# Mutating a minibinder against a sugar phosphate isomerase/epimerase

The target was a sugar phosphate isomerase/epimerase, or possibly one domain of it. The site was a mostly helical surface with a few adjoining loop residues, and the binder was a 64-residue miniprotein.

Target sequence: MKLGIFAKTFPGDIDENMAAVAAAGIRAVQYNLSIAGIGTVPEQAPPAVLTRIAGASAKHGVELAAISGTFNITHPDPAVRHAGITRFPVLAAAADELGVSVITLRSGSRHPQDMWQHHPDNSTPEAWEDSRTSLQQLAVIAETTGVKAAFEPEHTNVVSTAELARTMLDEVRSDRLKIVFDAANLLDAADLSARTIGAVIDRALDLLGPDLALAHAKELVVSREQVAPGEGVLPWQHIIDKLTVVNYIGAVVMHGLPPSGVPIAVETLAPLIDTETGAPPNNRSV

Starting binder: MKELVKKIEGMNKEELEKFRKEYRKTNIKPIPDMSEEIFDEIFYNAANTLWKFRQEVKKRREGQ

In silico complex, binder last:
Amino acid sequence: MKLGIFAKTFPGDIDENMAAVAAAGIRAVQYNLSIAGIGTVPEQAPPAVLTRIAGASAKHGVELAAISGTFNITHPDPAVRHAGITRFPVLAAAADELGVSVITLRSGSRHPQDMWQHHPDNSTPEAWEDSRTSLQQLAVIAETTGVKAAFEPEHTNVVSTAELARTMLDEVRSDRLKIVFDAANLLDAADLSARTIGAVIDRALDLLGPDLALAHAKELVVSREQVAPGEGVLPWQHIIDKLTVVNYIGAVVMHGLPPSGVPIAVETLAPLIDTETGAPPNNRSV
Amino acid sequence: MKELVKKIEGMNKEELEKFRKEYRKTNIKPIPDMSEEIFDEIFYNAANTLWKFRQEVKKRREGQ
């Protein structure tokens, strides 16, 4: 496992952004192409822009662990869903050129302005069908282009639980459809208050562990307010231990924090990740 | 699948169209509840987008 961060946590253009990540002691990012001025799900990805991203990545020693491809795949207007799906091959081609195999998604919301916001229609069979249809089409594109399409279960979206995420994976049946695991996004207020966090995480990772493409590290206090990892109630040692048990070897990507919170987040998470990847006893005396 | 991307990159327009038709018949698992028409549209758009993108990359690498 390797500690990463949302590149958008830091301001600046392509080079300045990568320099800031490296200066924070972080070696991996989930990258959003909007940093390069072309939007998150662009209509075009100019090769010159991709060369600049790859150059900055190499110059600063910051790996691209995933590309953000987030759009509302369950938007109530089918034209909005279609536009995003039509653009996804551009993003997949850009990811391939950058040597990145993971594009991140959400399962969407019926909320027409904010895909992260809950809507009462998210639990309807029609919303499920539209989300599944979108993911099936994205899986065809992922198969064609050689990327992994990784969606993130979250309690405010259509795919709101680990069990529902397992069901969606089983219904779509694609080797290219994967999971972004974010523990904070699978915990509701009752889970945080009842102190059942460890059991929820264990169940989620038992169901989804074989299909993880990326892990996120977002921290919450009991009120669900976002704080830097290490300042809240999530059991990071337990989470990292469980990721190791399910053989997850990818990046653990921090997000939901200001730049000022990054030092405490690194202090909290880096030792846990390094310990779990700790060297076998190769330093034995002969 | 990087092999598929490389194969598409080398094709001309006529080869791409023939490949689209043949690939569906030989390499496709049925996707539940997806019509053949929708599948073909999605696949063609993806393959054509990859081909156009790879041509632009080649042109830039050649200093054009």
């Amino acid at each position: 496992m390797k500690l990463g961060i949302f590149a958008k946590t830091f301001p600046g253009d392509i080079d300045e952004n990568m320099a800031a990540v490296a200066a924070a002691g972080i070696r991996a990012v989930q990258y959003n192409l909007s940093i390069a001025g072309i939007g998150t799900v662009p209509e075009q990805a100019p090769p010159a822009v991709l060369t600049r991203i790859a150059g900055a990545s190499a110059k600063h020693g910051v790996e691209l662990a995933a590309i953000s491809g987030t759009f509302n795949i369950t938007h109530p207007d089918p034209a909005v869903r279609h536009a995003g799906i039509t653009r996804f091959p551009v993003l997949a081609a850009a990811a391939d050129e950058l040597g990145v195999s993971v594009i991140t998604l959400r399962s969407g919301s019926r909320h027409p302005q904010d895909m992260w916001q809950h809507h009462p229609d998210n639990s309807t069979p029609e919303a499920w069908e539209d989300s599944r249809t979108s993911l099936q089409q994205l899986a065809v594109i992922a198969e064609t282009t050689g990327v992994k399409a990784a969606f993130e279960p979250e309690h405010t979206n259509v795919v709101s639980t680990a069990e529902l995420a397992r069901t969606m994976l089983d219904e779509v049946r694609s080797d290219r459809l994967k999971i972004v695991f974010d523990a904070a996004n699978l915990l509701d207020a009752a889970d945080l208050s009842a102190r059942t966090i460890g059991a929820v995480i264990d169940r989620a990772l038992d169901l989804l562990g074989p299909d993880l493409a990326l892990a996120h590290a977002k921290e919450l206090v009991v009120s669900r307010e976002q704080v830097a990892p290490g300042e809240g109630v999530l059991p990071w040692q337990h989470i990292i231990d469980k990721l190791t048990v399910v053989n997850y070897i990818g990046a653990v990507v921090m997000h939901g924090l200001p730049p000022s919170g990054v030092p405490i987040a690194v202090e909290t998470l880096a030792p846990l990740i390094d310990t779990e990847t700790g060297a076998p006893p190769n330093n034995r005396s002969v | 699948m990087k092999e598929l991307v490389k194969k598409i990159e080398g094709m001309n327009k006529e080869e791409l169209e023939k490949f689209r038709k043949e690939y569906r018949k030989t390499n496709i698992k049925p996707i539940p509840d997806m019509s053949e028409e929708i599948f073909d549209e999605i696949f063609y758009n993806a393959a054509n987008t990859l081909w156009k993108f790879r041509q632009e990359v080649k042109k830039r690498r050649e200093g054009q």

Nothing was assayed, so all structures and binding effects here were model predictions. Each candidate was made from, and compared with, the parent sequence, meaning the best design up to that point. Residues belong to the binder unless marked as the target's.

## L50->T and E56->F

Judged against the parent sequence, L50->T with E56->F conferred greatly diminished predicted binding. In helix 3, L50 had rested against target A93 and T145, while E56 only grazed target P47. The candidate could not be placed reliably on the target. Trading leucine for a shorter, more polar residue was a plausible cause, but the two mutations were not separated.

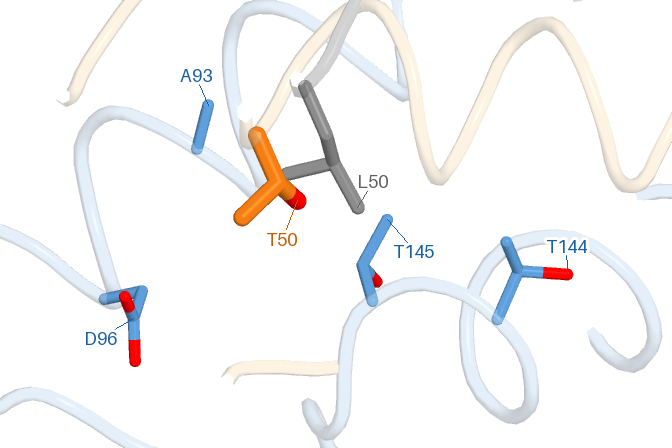
L50->T overlaid on the parent's pose, with the old side chain in gray, the new one in orange and target A93, D96, T144 and T145 in blue. Throughout, dashed lines are the polar contacts of just the one model drawn; only those that persist from model to model count as bonds in the text.

## A46->V

With A46->V, modelled binding more or less stayed put, and the mutation was not kept. Both alanine and valine sat against target P89, I141 and T144, suggesting that this helix 3 position tolerated a little extra bulk without profiting from it.

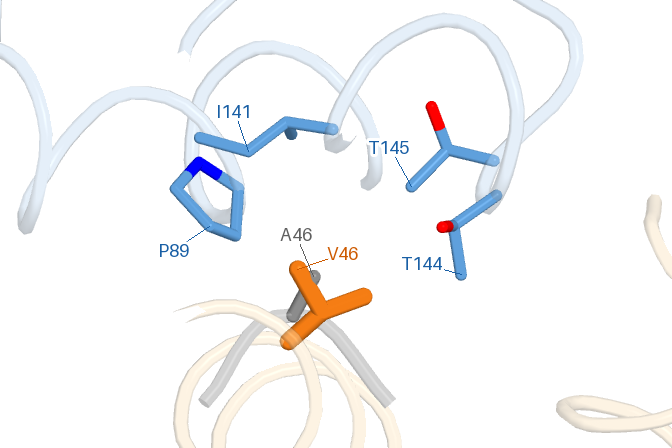
A46->V beside target P89, I141, T144 and T145.

## F53->L

The F53->L candidate's computed hold was neither clearly firmer nor looser than the parent's, so F53 stayed. The helix 3 phenylalanine had touched target L50, A93 and E97. Leucine kept the first two and exchanged the third for target P47, so an aromatic ring seemed unnecessary.

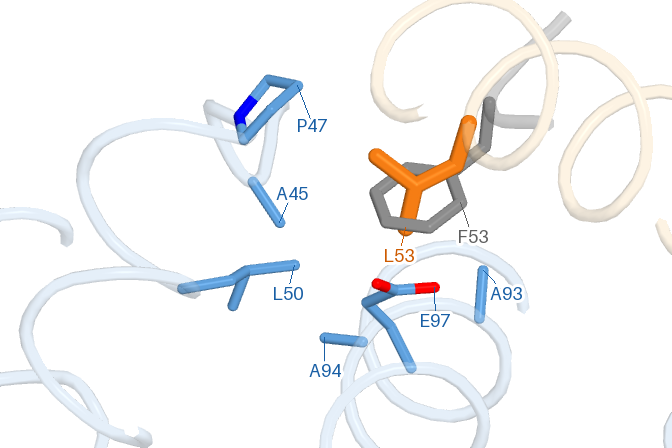
F53->L with target P47, L50, A93 and E97.

## M34->S

M34->S was expected to lower affinity sharply and was dropped. Methionine had reached from a loop across target Q136, Q137 and V140, and with serine no dependable binding arrangement emerged. A short hydroxyl side chain probably could not anchor the loop as the long, nonpolar one had.

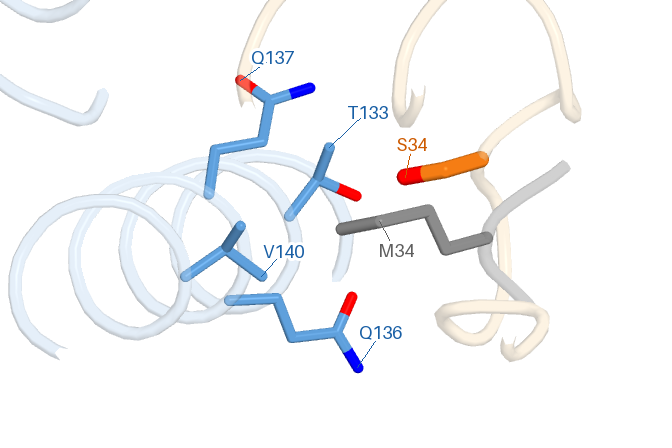
M34->S near target T133, Q136, Q137 and V140.

## I31->Y and A47->M

When I31->Y and A47->M were introduced, the predicted complex was much tighter, and both entered the parent sequence. Loop residue I31 had contacted only target Q136. Tyrosine also covered target V140 and V172 and hydrogen-bonded to the latter's backbone. Position 47, in helix 3, merely brushed target T144 before and after. Tyrosine's broad ring and hydroxyl offered a possible explanation, although neither mutation was tested alone.

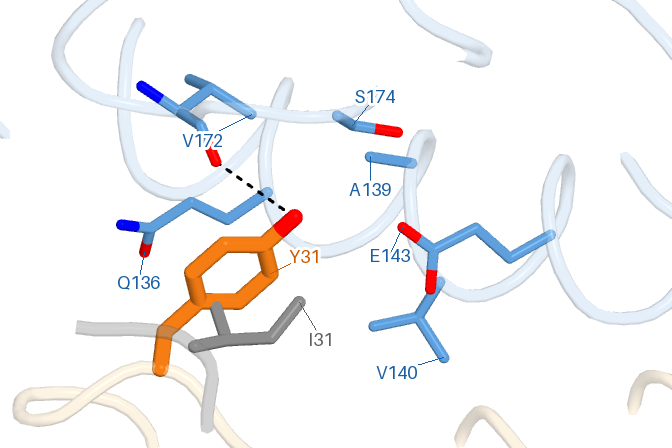
I31->Y among target Q136, V140, E143 and V172.

## A46->K and R54->F

Taken together, A46->K and R54->F appeared to disfavor binding strongly in the model, and both were discarded. A46 had nestled against target P89, I141 and T144, and R54, further along helix 3, had formed a salt bridge with target E97. The candidate had no trustworthy docked structure. Crowding a long, charged lysine into a largely nonpolar spot could have been responsible, as could losing the arginine.

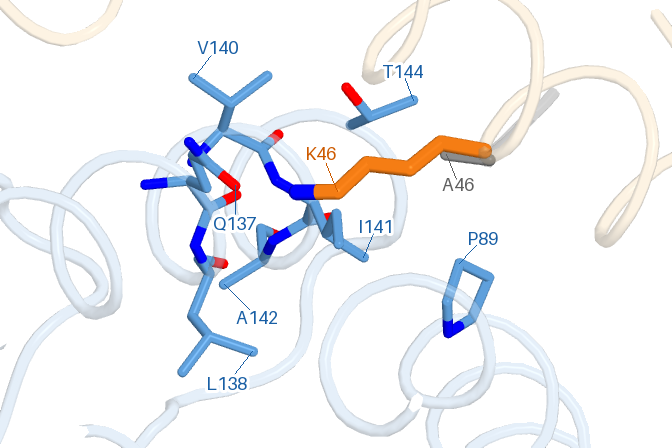
A46->K overlaid on the parent's pose, with target P89, V140, I141 and T144.

## I42->Y

Compared with the parent sequence, I42->Y conferred diminished predicted binding and was left behind. The helix 3 isoleucine had lain against target Q137, V140 and I141. Tyrosine lost target V140, reached target I85 and hydrogen-bonded to target H82 and Q137, while E41 lost its own bond to that histidine. The new polar contacts apparently did not make up for a compact aliphatic fit.

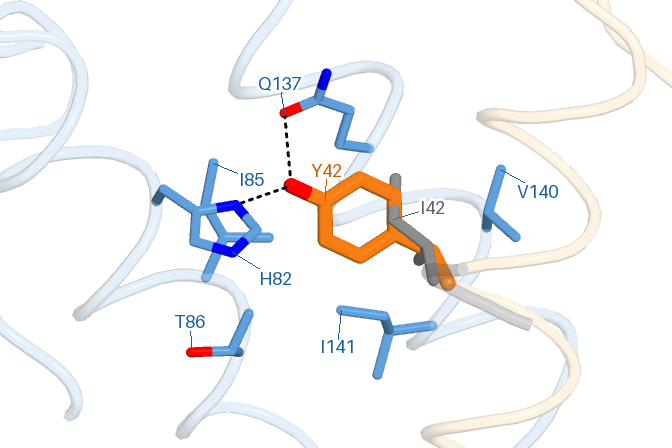
I42->Y with target H82, I85, Q137, V140 and I141.

## F39->I

Computed binding went up with F39->I, which joined the parent sequence. Either side chain touched target V140 from helix 3, so that contact alone explained little. In the binder's loop, however, I28 gained contact with target E143, and K29 hydrogen-bonded to the backbone of target V172 and R173. The smaller residue may have let the loop settle differently, outweighing losses such as Y31's hydrogen bond to target V172.

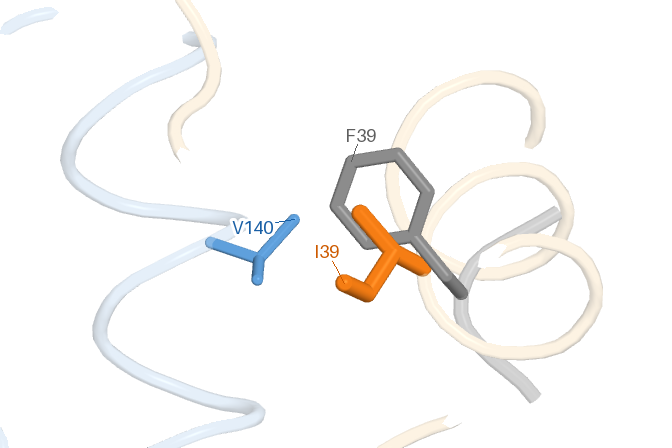
F39->I next to target V140.

## K2->T and I39->F

With K2->T and I39->F, the modelled hold on the target was looser, and the parent stood. Near the N-terminus, K2 had leaned on target D96 and hydrogen-bonded to the backbone of target G146, whereas threonine hardly reached either. Restoring F39 kept the target V140 contact, but the recent gains at I28 and K29 vanished. The previous candidate pointed to this reversal as a likely cause, leaving threonine's share unknown.

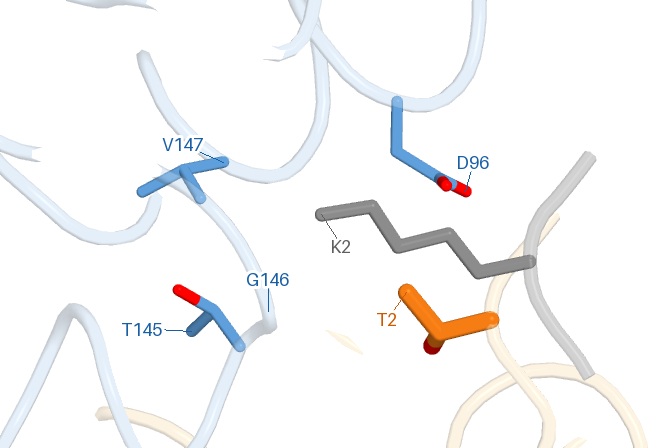
K2->T near target D96, T145 and G146.

## K2->S

K2->S was expected to leave affinity essentially intact and was not adopted. Serine gave up the bond to target G146 and only skimmed target D96, which suggested that lysine's contacts were dispensable.

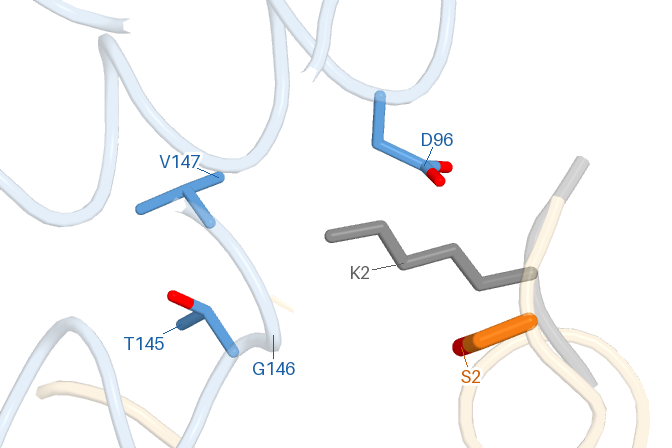
K2->S near target D96, T145 and G146.

## I28->N and Y31->T

Once I28->N and Y31->T were introduced, the predicted complex was far weaker, so neither was retained. I28 had covered target E143 and T144, while Y31 had spanned target Q136, V140 and V172 and hydrogen-bonded to target E143. Neither replacement held a lasting contact, and K29 lost its bond to target V172. The small polar pair probably offered too little surface to hold the loop down.

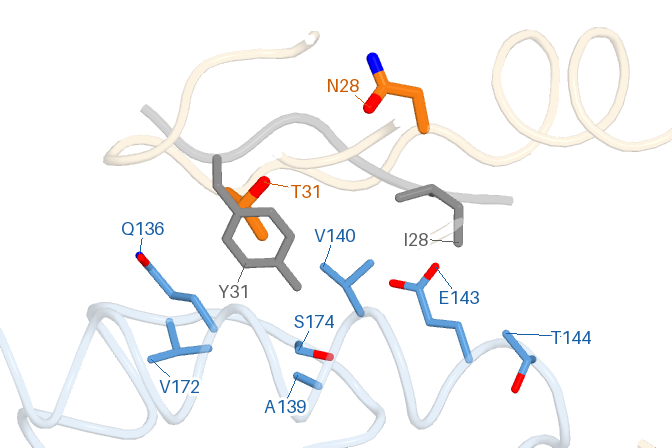
Y31->T and I28->N with target Q136, V140, E143, T144 and V172.

## K2->S and V5->S

As a pair, K2->S and V5->S appeared to favor binding in the model, and both were carried forward. K2 and helix 1 residue V5 had pressed against target D96, and now both serines hydrogen-bonded to it. Since K2->S alone had been neutral, V5->S seemed to make the difference, at least alongside S2. Serine may have suited the carboxylate through either its hydroxyl or its smaller size.

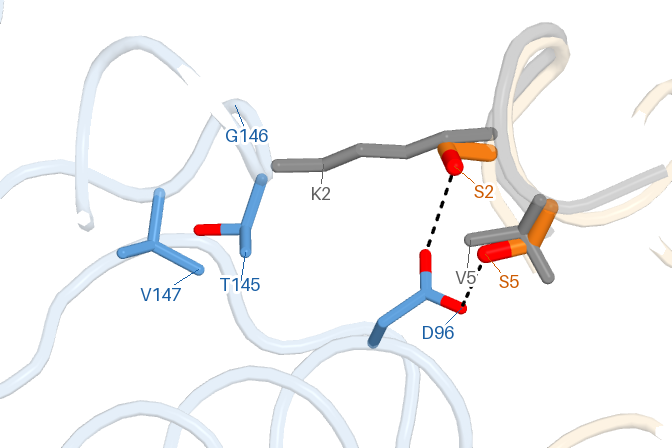
K2->S and V5->S beside target D96, T145 and G146.

## E56->W

Judged against the parent sequence, E56->W conferred no real change in predicted binding and was set aside. Glutamate had touched target P47 from helix 3. Tryptophan added target P46, but extra coverage of these prolines apparently mattered little.

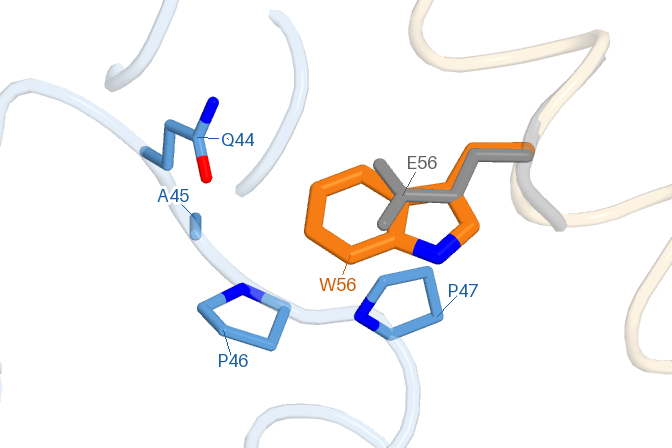
E56->W alongside target P46 and P47.

## S5->A and F53->L

With S5->A and F53->L, computed binding stayed about level, and the parent was kept. Alanine lost the hydrogen bond to target D96, while leucine retained target P47, L50 and A93 but not E97. As F53->L had been neutral earlier, small size at position 5 may have counted for more than the hydroxyl.

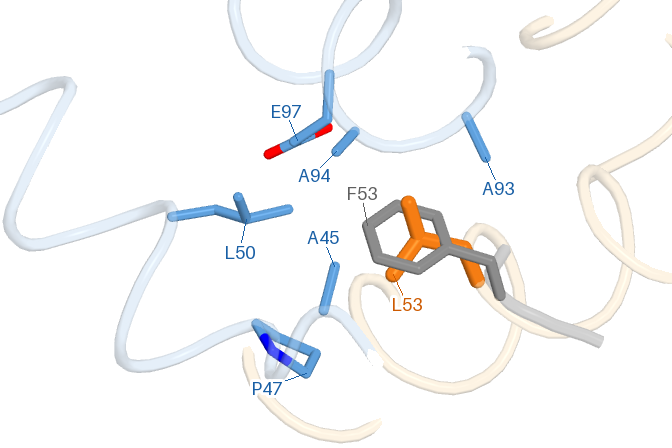
F53->L with target P47, L50, A93 and E97.

## T49->I

The T49->I candidate's modelled hold was about as firm as the parent's, so T49 remained. Both β-branched residues met target P89 and V90 from helix 3, suggesting that shape mattered more than polarity there.

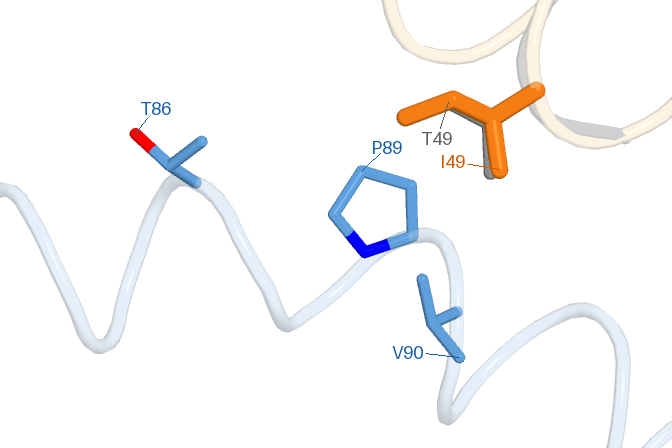
T49->I near target T86, P89 and V90.

## L16->Y

L16->Y was expected to leave affinity much as it was, and it was not taken up. Neither residue made sustained contact with the target from this helix 2 position.

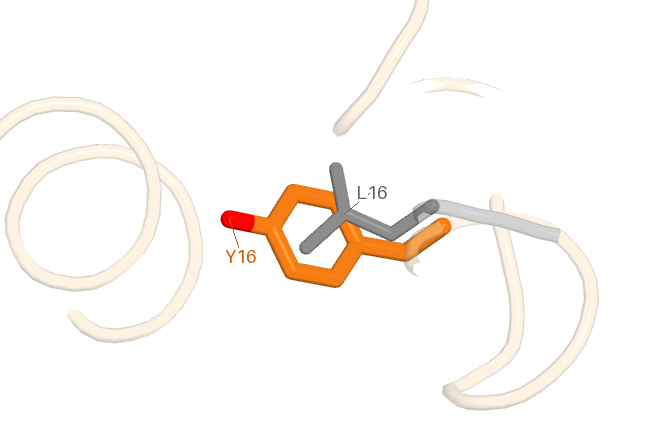
L16->Y, with no target residue close enough to be drawn.

## What the predictions favored

The best design carried K2->S, V5->S, I31->Y, F39->I and A47->M. It had a confidently modelled interface and was predicted to bind far better than the start.

Final binder: MSELSKKIEGMNKEELEKFRKEYRKTNIKPYPDMSEEIIDEIFYNAMNTLWKFRQEVKKRREGQ

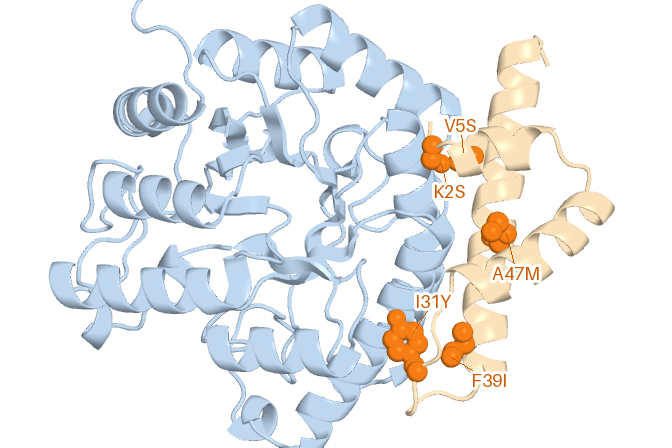
The final complex, with the target in pale blue, the binder in pale orange and side chains that differ from the start as orange spheres.

Along helix 3, the predictions favored compact, mostly nonpolar side chains: isoleucine rather than an aromatic at 39 and 42, near target V140, and alanine or valine at 46. Leucine at 50 was worth keeping, while 49 accepted threonine or isoleucine and 53 accepted phenylalanine or leucine.

In the loop, they favored substantial side chains, with I28, Y31 and M34 covering the target helix from Q136 to T144 and the tyrosine reaching target V172. Beside target D96, they preferred a small residue at 5, tested alongside serine at 2.

The changes to avoid were serine at 34, tyrosine at 42 and phenylalanine at 39. On the less certain evidence of paired mutations, the predictions also argued against small polar residues at 28, 31 and 50, and against lysine at 46.